# Reading a Nanobody Interface on a MoaD/ThiS Family Protein, One Change at a Time

Our target is a MoaD/ThiS family protein from a Thermoprotei archaeon, and our binder is a nanobody. Residues are numbered straight along each chain as shown, not by an antibody scheme.

Target sequence: MKVNVYFYGVLKKFAGYSHIEVEVEENTSIKKLVRAVIKKINKADFAERFYDRNRDFVKPDIVVLINDKDINLLEGEKTIIKEGNKIVFIPSIHGG

Starting binder sequence: EVQLVESGGGLVQAGGSLRLSCVASGIPVREYLLAWYRQPPGNERDWVATIDGDMLVYADSVKGRFTVSRDNAKNTLYLQMNSLEPEDTATYYCWDHRNRIWGQGTLVTVSS

Every structure here is computed, and so is every outcome, inferred from how confident a structure prediction model is in the interface; nothing has been measured.

## Trial 1: T50P

We begin in CDR2 of the binder with T50P, made on the starting design. The change is predicted to weaken binding to the target. In the parent, T50 packs against the target's I90. With proline there, the model no longer settles on a reliable placement, so we can't read new contacts. Proline's rigid ring probably suits this spot less well than threonine's small, flexible side chain. The parent stays as it was.

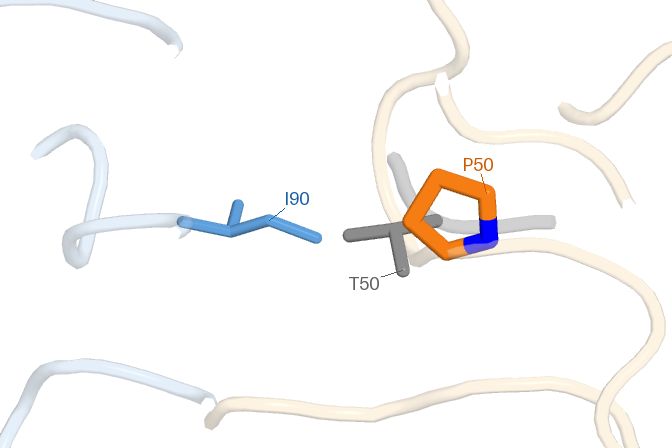
Close-up of T50P, with the old side chain in gray, the new one in orange and the target's I90 in blue. Here and below, any dashes link polar atoms that lie close in one sampled model; the text follows the consensus of the predictions, so the two can differ.

## Trial 2: Y32Q

Now CDR1, and Y32Q on the same parent. The predicted binding outcome, with the parent as the point of comparison, is a loss. Y32 has no lasting contact with the target to begin with, and the glutamine version has no dependable pose to compare. What we can say is that an aromatic ring has been swapped for a smaller, polar, non-aromatic side chain, and losing the ring may be what hurts. The starting design is still the parent.

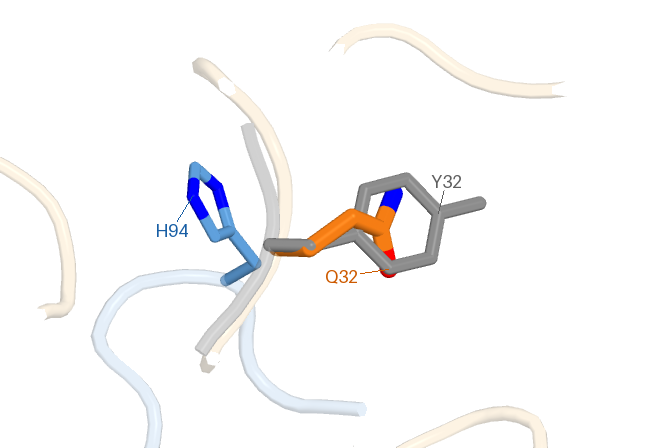
Close-up of Y32Q, with the target's H94 drawn.

## Trial 3: M55I

Back to CDR2 for M55I. Due to this change, the interaction is predicted to be undermined. M55 lies against the target's I90 in the parent, greasy side chain against greasy side chain. Isoleucine is just as hydrophobic, but it is shorter and branched, so reach may matter here as well as greasiness. That is an inference, because the model gives no trustworthy position for I55. The change is set aside.

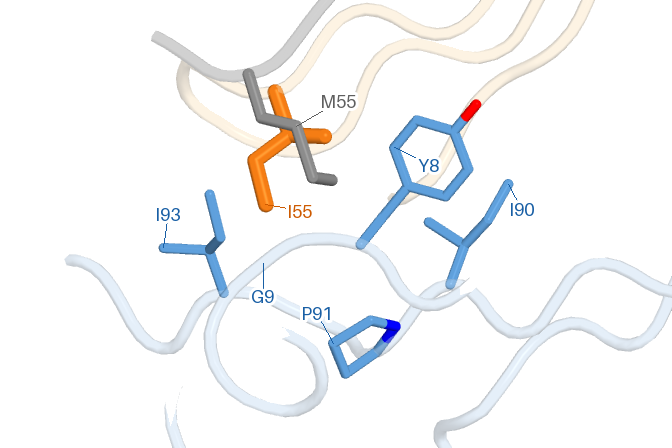
Close-up of M55I, with the target's Y8, G9, I90, P91 and I93 drawn.

## Trial 4: R98K

In CDR3 we have R98K, one positive side chain for another. It is predicted to strengthen binding to the target. The contacts do little to explain this. R98 only grazes the target's H94, and the shorter K98 makes no lasting contact at all. The positive charge is kept, and a marginal touch disappears. We take the gain without claiming a mechanism, and R98K is carried forward in the new parent.

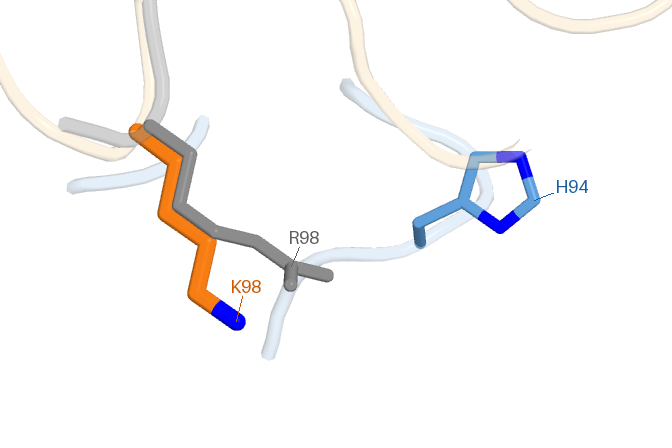
Close-up of R98K, with the target's H94 drawn.

## Trial 5: D52T

On that new parent, we try D52T in CDR2. The predicted binding outcome, compared with the parent, is a loss. D52 hydrogen-bonds to the target's S92 and H94 and to the backbone of I93, and also packs on I93. T52 keeps both interactions with I93 but gives up S92 and H94.

The neighborhood shifts too. The binder's M55 trades I90 for G9, while the target's L73 loses its packing with R45 and gains Y37. With contacts both won and lost, the picture doesn't single out a cause. The parent keeps its aspartate.

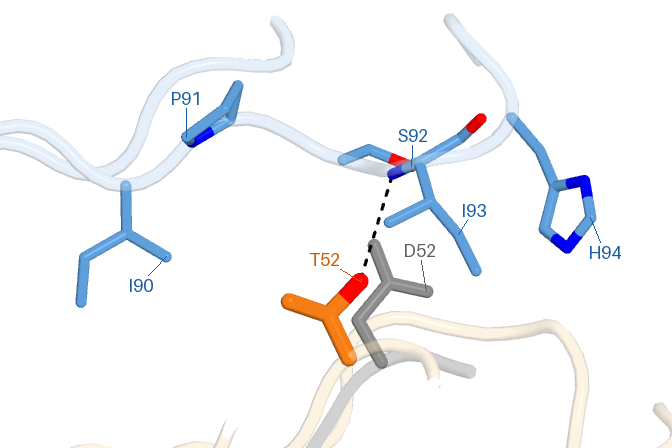
Close-up of D52T, with the target's I90, P91, S92, I93 and H94 drawn.

## Trial 6: R30L/L33F/D52E

Here three changes arrive together: R30L and L33F in CDR1, and D52E in CDR2. Due to this set, the interaction is predicted to be essentially undisturbed. L30 loses the faint touch R30 had with the target's H94. F33, larger and aromatic, keeps L33's packing on V63 and S92 and adds P91. E52 holds on to the backbone of I93 and packs on S92 and I93, but drops the parent's hydrogen bonds to S92 and H94.

Further out, Y37 reaches L73, M55 reaches G9 and A59 reaches D68, while W47 loses its backbone pairing with D68 and W102 loses L73. Gains and losses may simply offset each other, and we can't rank the individual changes. The parent is unchanged.

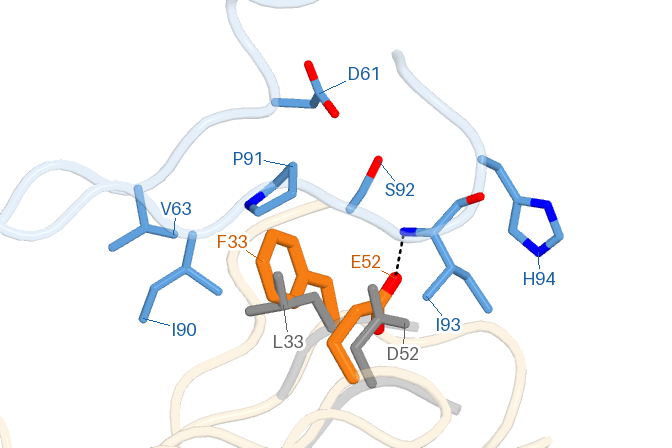
Close-up of D52E and L33F, with the target's D61, V63, I90, P91, S92, I93 and H94 drawn.

## Trial 7: E31I/Y32R/M55R

Another set: E31I and Y32R in CDR1, with M55R in CDR2. Together they are predicted to weaken binding to the target, and by a wide margin. In the parent, E31 and Y32 only brush H94, while M55 packs on I90. None of the replacements has a pose we can trust. The set removes an acid and adds two positive charges, one of them where a hydrophobic side chain met a hydrophobic residue. That could well be costly, but the trial can't tell us which change does the damage. We stay with the parent.

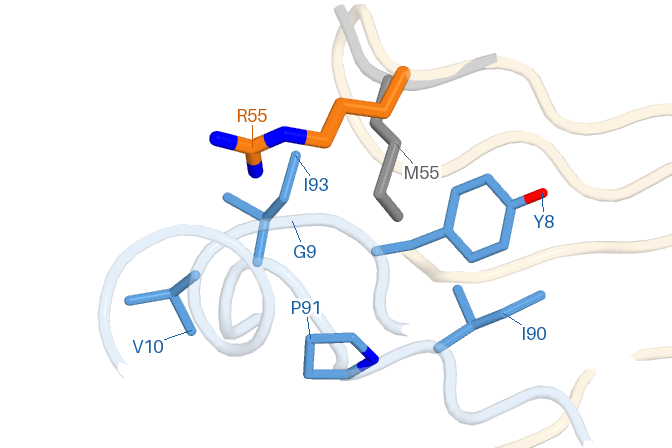
Close-up of M55R, with the target's Y8, G9, V10, I90, P91 and I93 drawn.

## Trial 8: R30S/Y32H/V57I

Again a trio: R30S and Y32H in CDR1, V57I in CDR2. The predicted binding outcome, against the parent, is a gain. S30 and H32 graze the target's H94 much as R30 and Y32 did. I57 packs on Y8 and I90, exactly the partners V57 had, with a slightly larger hydrophobic side chain. Meanwhile T50 loses its packing on I90.

The fuller side chain at 57 may help, and H32 does keep an aromatic ring, but nothing here isolates either one. All three changes go into the new parent.

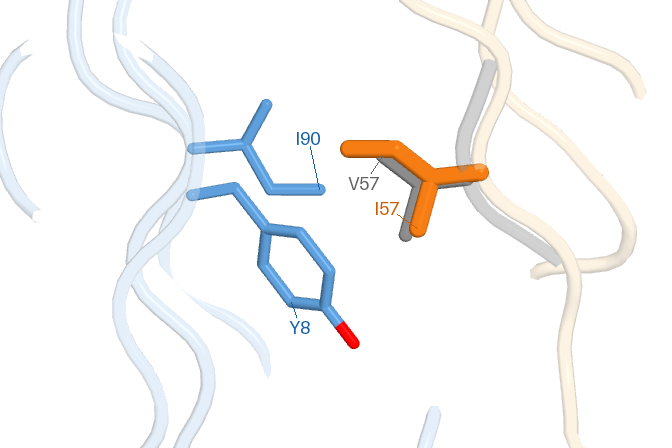
Close-up of V57I, with the target's Y8 and I90 drawn.

## Trial 9: D52T

D52T comes round again, now on the parent carrying S30, H32 and I57. Due to this change, the interaction is predicted to be reinforced. As before, T52 keeps its hydrogen bond to the backbone of the target's I93 and its packing there, and loses the bonds to S92 and H94. E31's backbone hydrogen bond to H94 goes as well.

What differs is M55. It leaves I90 but now packs on Y8, G9 and I93, a broader footing than in the earlier attempt. That may be what pays for the lost polar contacts. The lesson is that a change can be predicted to hurt in one background and help in another. T52 joins the parent.

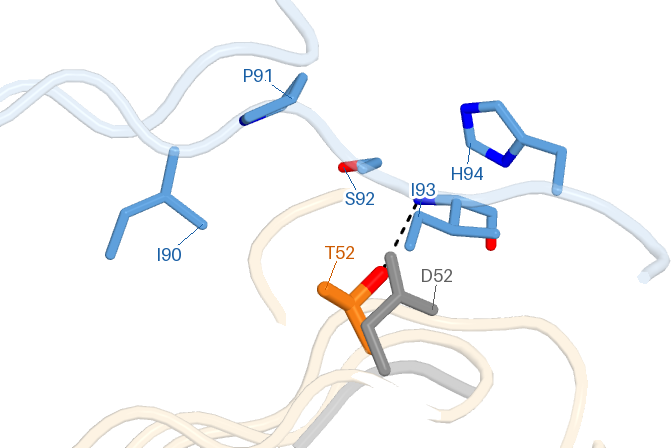
Close-up of D52T in the newer parent, with the target's I90, P91, S92, I93 and H94 drawn.

## Trial 10: L33M/T50V/H97A

This set spans all three loops: L33M in CDR1, T50V in CDR2 and H97A in CDR3. It is predicted to weaken binding to the target severely. In the parent, L33 packs on V63 and S92, and T50 just touches I90. H97 hydrogen-bonds to the backbone of P60 and packs on D61 and V63.

Alanine is too small to replace histidine's contacts and has no polar group in its side chain, so H97A is a plausible contributor. It has company, though, and the variant has no reliable pose, so blame can't be assigned. The parent stands.

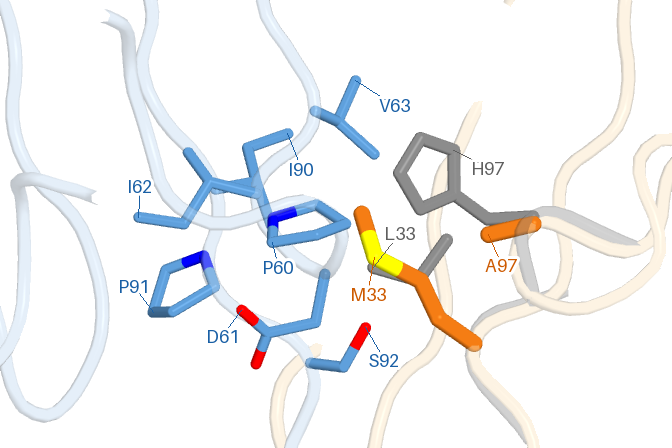
Close-up of L33M and H97A, the variant laid onto the earlier design's pose, with the target's P60, D61, I62, V63, I90, P91 and S92 drawn.

## Trial 11: R100Y

Staying in CDR3, we have R100Y on its own. The predicted binding outcome, next to the parent, is a heavy loss. R100's side chain hydrogen-bonds to the backbone of the target's P60. Y100 doesn't make that bond in the model and merely skims N72. M55 also loses its packing on I93. Since this is a single change, losing the P60 bond is a reasonable explanation, though still an inference. Arginine remains in the parent.

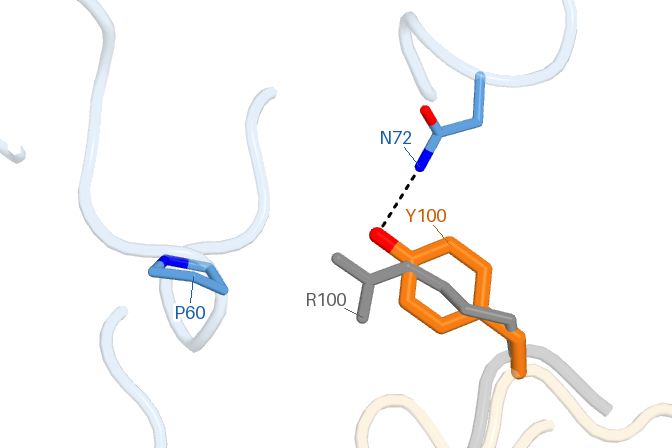
Close-up of R100Y, with the target's P60 and N72 drawn.

## Trial 12: I57K

In CDR2, I57K puts lysine where isoleucine sits. Due to this change, the interaction is predicted to be badly undermined. I57 packs on the target's Y8 and I90. Lysine brings a positive charge to that largely hydrophobic contact, which probably explains the drop, although its pose is too uncertain to inspect. I57 stays.

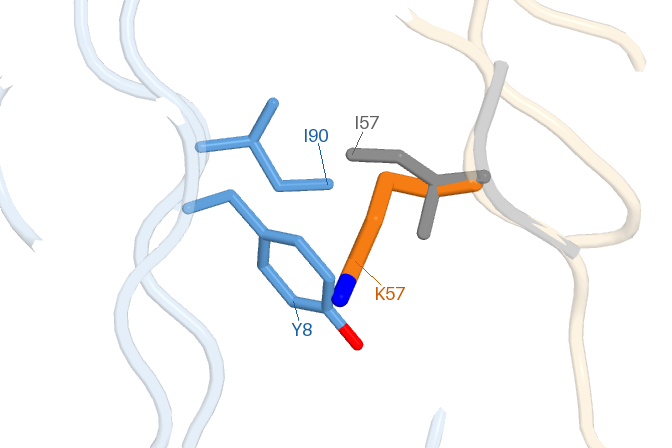
Close-up of I57K, the variant laid onto the earlier design's pose, with the target's Y8 and I90 drawn.

## Trial 13: P28T

P28T lies in CDR1. It is predicted to leave binding to the target about as it is. Neither P28 nor T28 makes lasting contact with the target, so a small effect is unsurprising. The parent keeps proline.

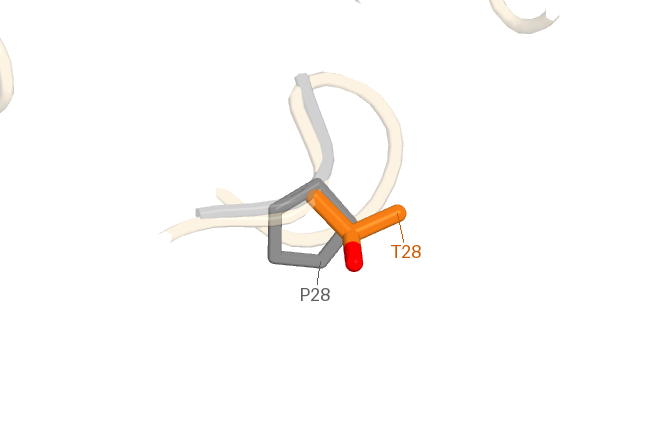
Close-up of P28T, with no target residue close enough to be drawn.

## Trial 14: T50K/G53P/I57F

Three changes within CDR2: T50K, G53P and I57F. The predicted binding outcome, relative to the parent, is a large loss. T50 lightly touches I90, G53 lightly touches I93, and I57 packs on Y8 and I90. The replacements bring a positive charge, a rigid ring and a bulkier aromatic group into one short loop. Any of these could be trouble, and with no dependable pose we can't separate them. The parent is kept.

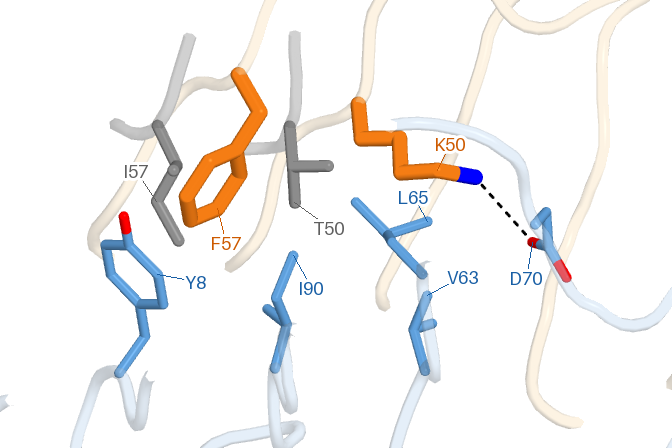
Close-up of I57F and T50K, with the target's Y8, V63, L65, D70 and I90 drawn.

## Trial 15: V29I

V29I, in CDR1, exchanges one hydrophobic side chain for a slightly larger one. Due to this change, the interaction is predicted to be practically undisturbed. Neither version makes steady contact with the target, which fits a result this flat. Nothing is carried forward.

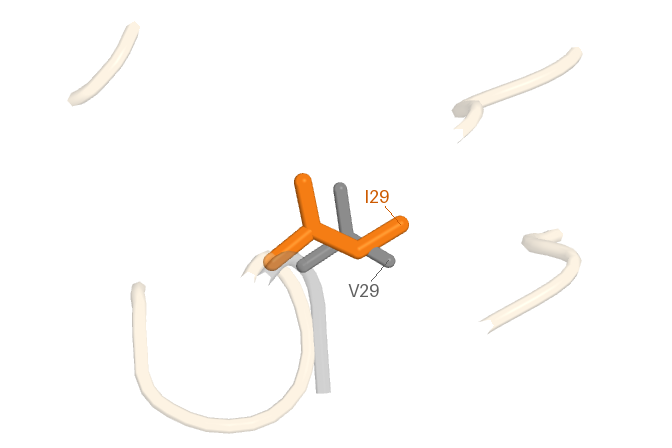
Close-up of V29I, with no target residue close enough to be drawn.

## Trial 16: H97R

H97R brings us back to CDR3. It is predicted to weaken binding to the target greatly. H97 hydrogen-bonds to the backbone of P60 and packs on D61 and V63. Arginine can also hydrogen-bond, so polarity alone doesn't explain the loss. Its greater length may not fit where histidine does, but the model offers no firm pose to check. Histidine stays in the parent.

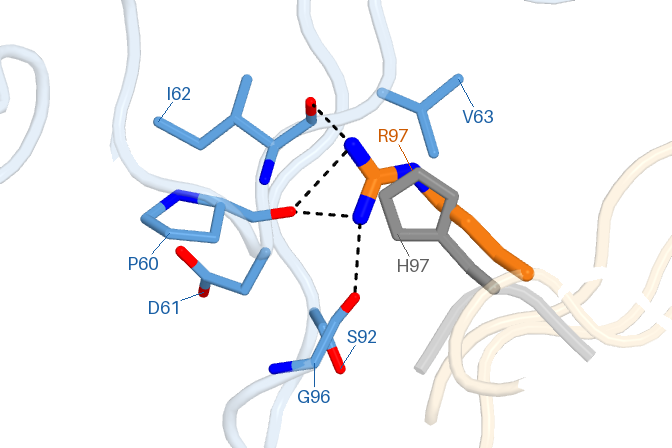
Close-up of H97R, with the target's P60, D61, I62, V63, S92 and G96 drawn.

## Trial 17: W95H

Also in CDR3, W95H replaces a large aromatic side chain with a smaller, more polar one. The predicted binding outcome, with the parent as the yardstick, is a gain. Neither W95 nor H95 has a steady contact with the target, and no other contact change accounts for the result. An indirect effect within the binder is possible, but we can't see one here. H95 enters the new parent.

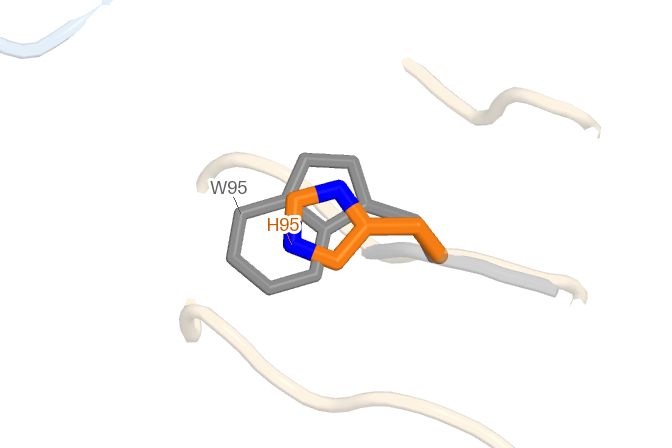
Close-up of W95H, with no target residue close enough to be drawn.

## Trial 18: L33G

L33G, in CDR1, removes a whole side chain. Due to this change, the interaction is predicted to be undermined. L33 packs on the target's V63 and S92, and G33 has no side chain to do the same. T52 and M55 both lose their packing on I93 as well. The missing hydrophobic bulk is the likely reason. Leucine stays, and so does the parent.

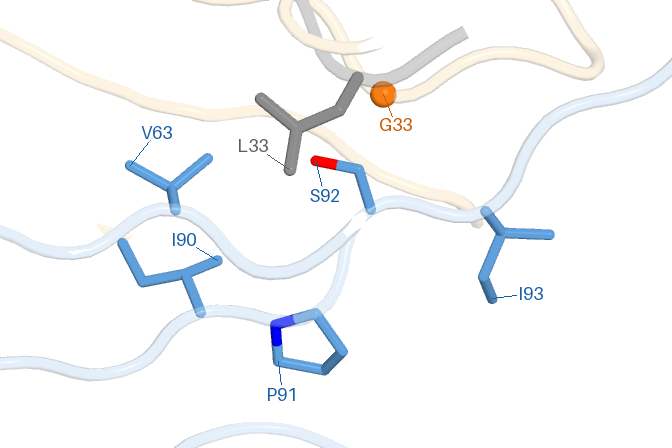
Close-up of L33G, with the target's V63, I90, P91, S92 and I93 drawn.

## The final design

The overall best is the parent from trial 17, carrying R30S, Y32H, D52T, V57I, W95H and R98K. It is predicted to bind far better than the starting design, with a confidently modelled interface.

Final binder sequence: EVQLVESGGGLVQAGGSLRLSCVASGIPVSEHLLAWYRQPPGNERDWVATITGDMLIYADSVKGRFTVSRDNAKNTLYLQMNSLEPEDTATYYCHDHKNRIWGQGTLVTVSS

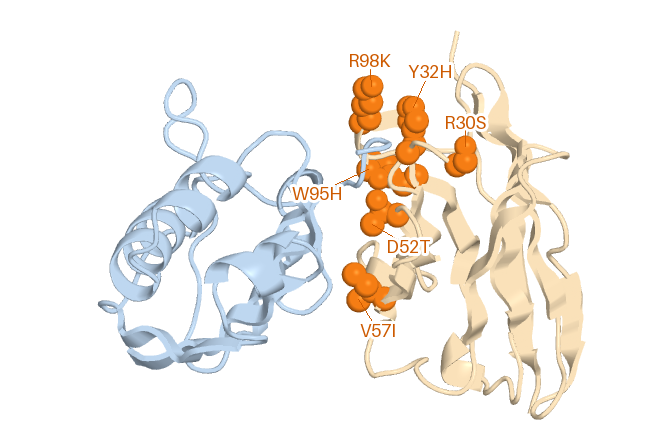
The whole final complex, target in pale blue and binder in pale orange, with the side chains that differ from the start as orange spheres.

## What this target wants from a binder

The predictions favor hydrophobic side chains against the target's hydrophobic patch. Position 57 meets Y8 and I90; isoleucine is in the best design, and lysine alone is strongly disfavored. Position 55 favors methionine, which reaches Y8, G9 and I93 in the final model; shorter isoleucine fares worse. Position 33 favors leucine against V63 and S92, and glycine leaves a gap.

CDR3 needs side chains that can hydrogen-bond to the backbone of P60. Histidine at 97 and arginine at 100 both do so, and arginine at 97 or tyrosine at 100 is predicted to be very costly.

Position 52 depends on its surroundings. Threonine, which bonds to the backbone of I93, helps only once the changes at 30, 32 and 57 are in place. At 50, threonine is favored over proline; valine and lysine appear only in losing sets, so their own effects are unknown. At 32, glutamine is disfavored, while histidine arrives in a winning set.

The framework contributes too. In the final model, E44 and D46 pair with the target's K69, and D60 with K86, so acids facing those lysines look worth keeping, though no trial tests them. Finally, positions 95 and 98 improve the prediction without steady target contacts, a reminder that the visible interface doesn't explain everything.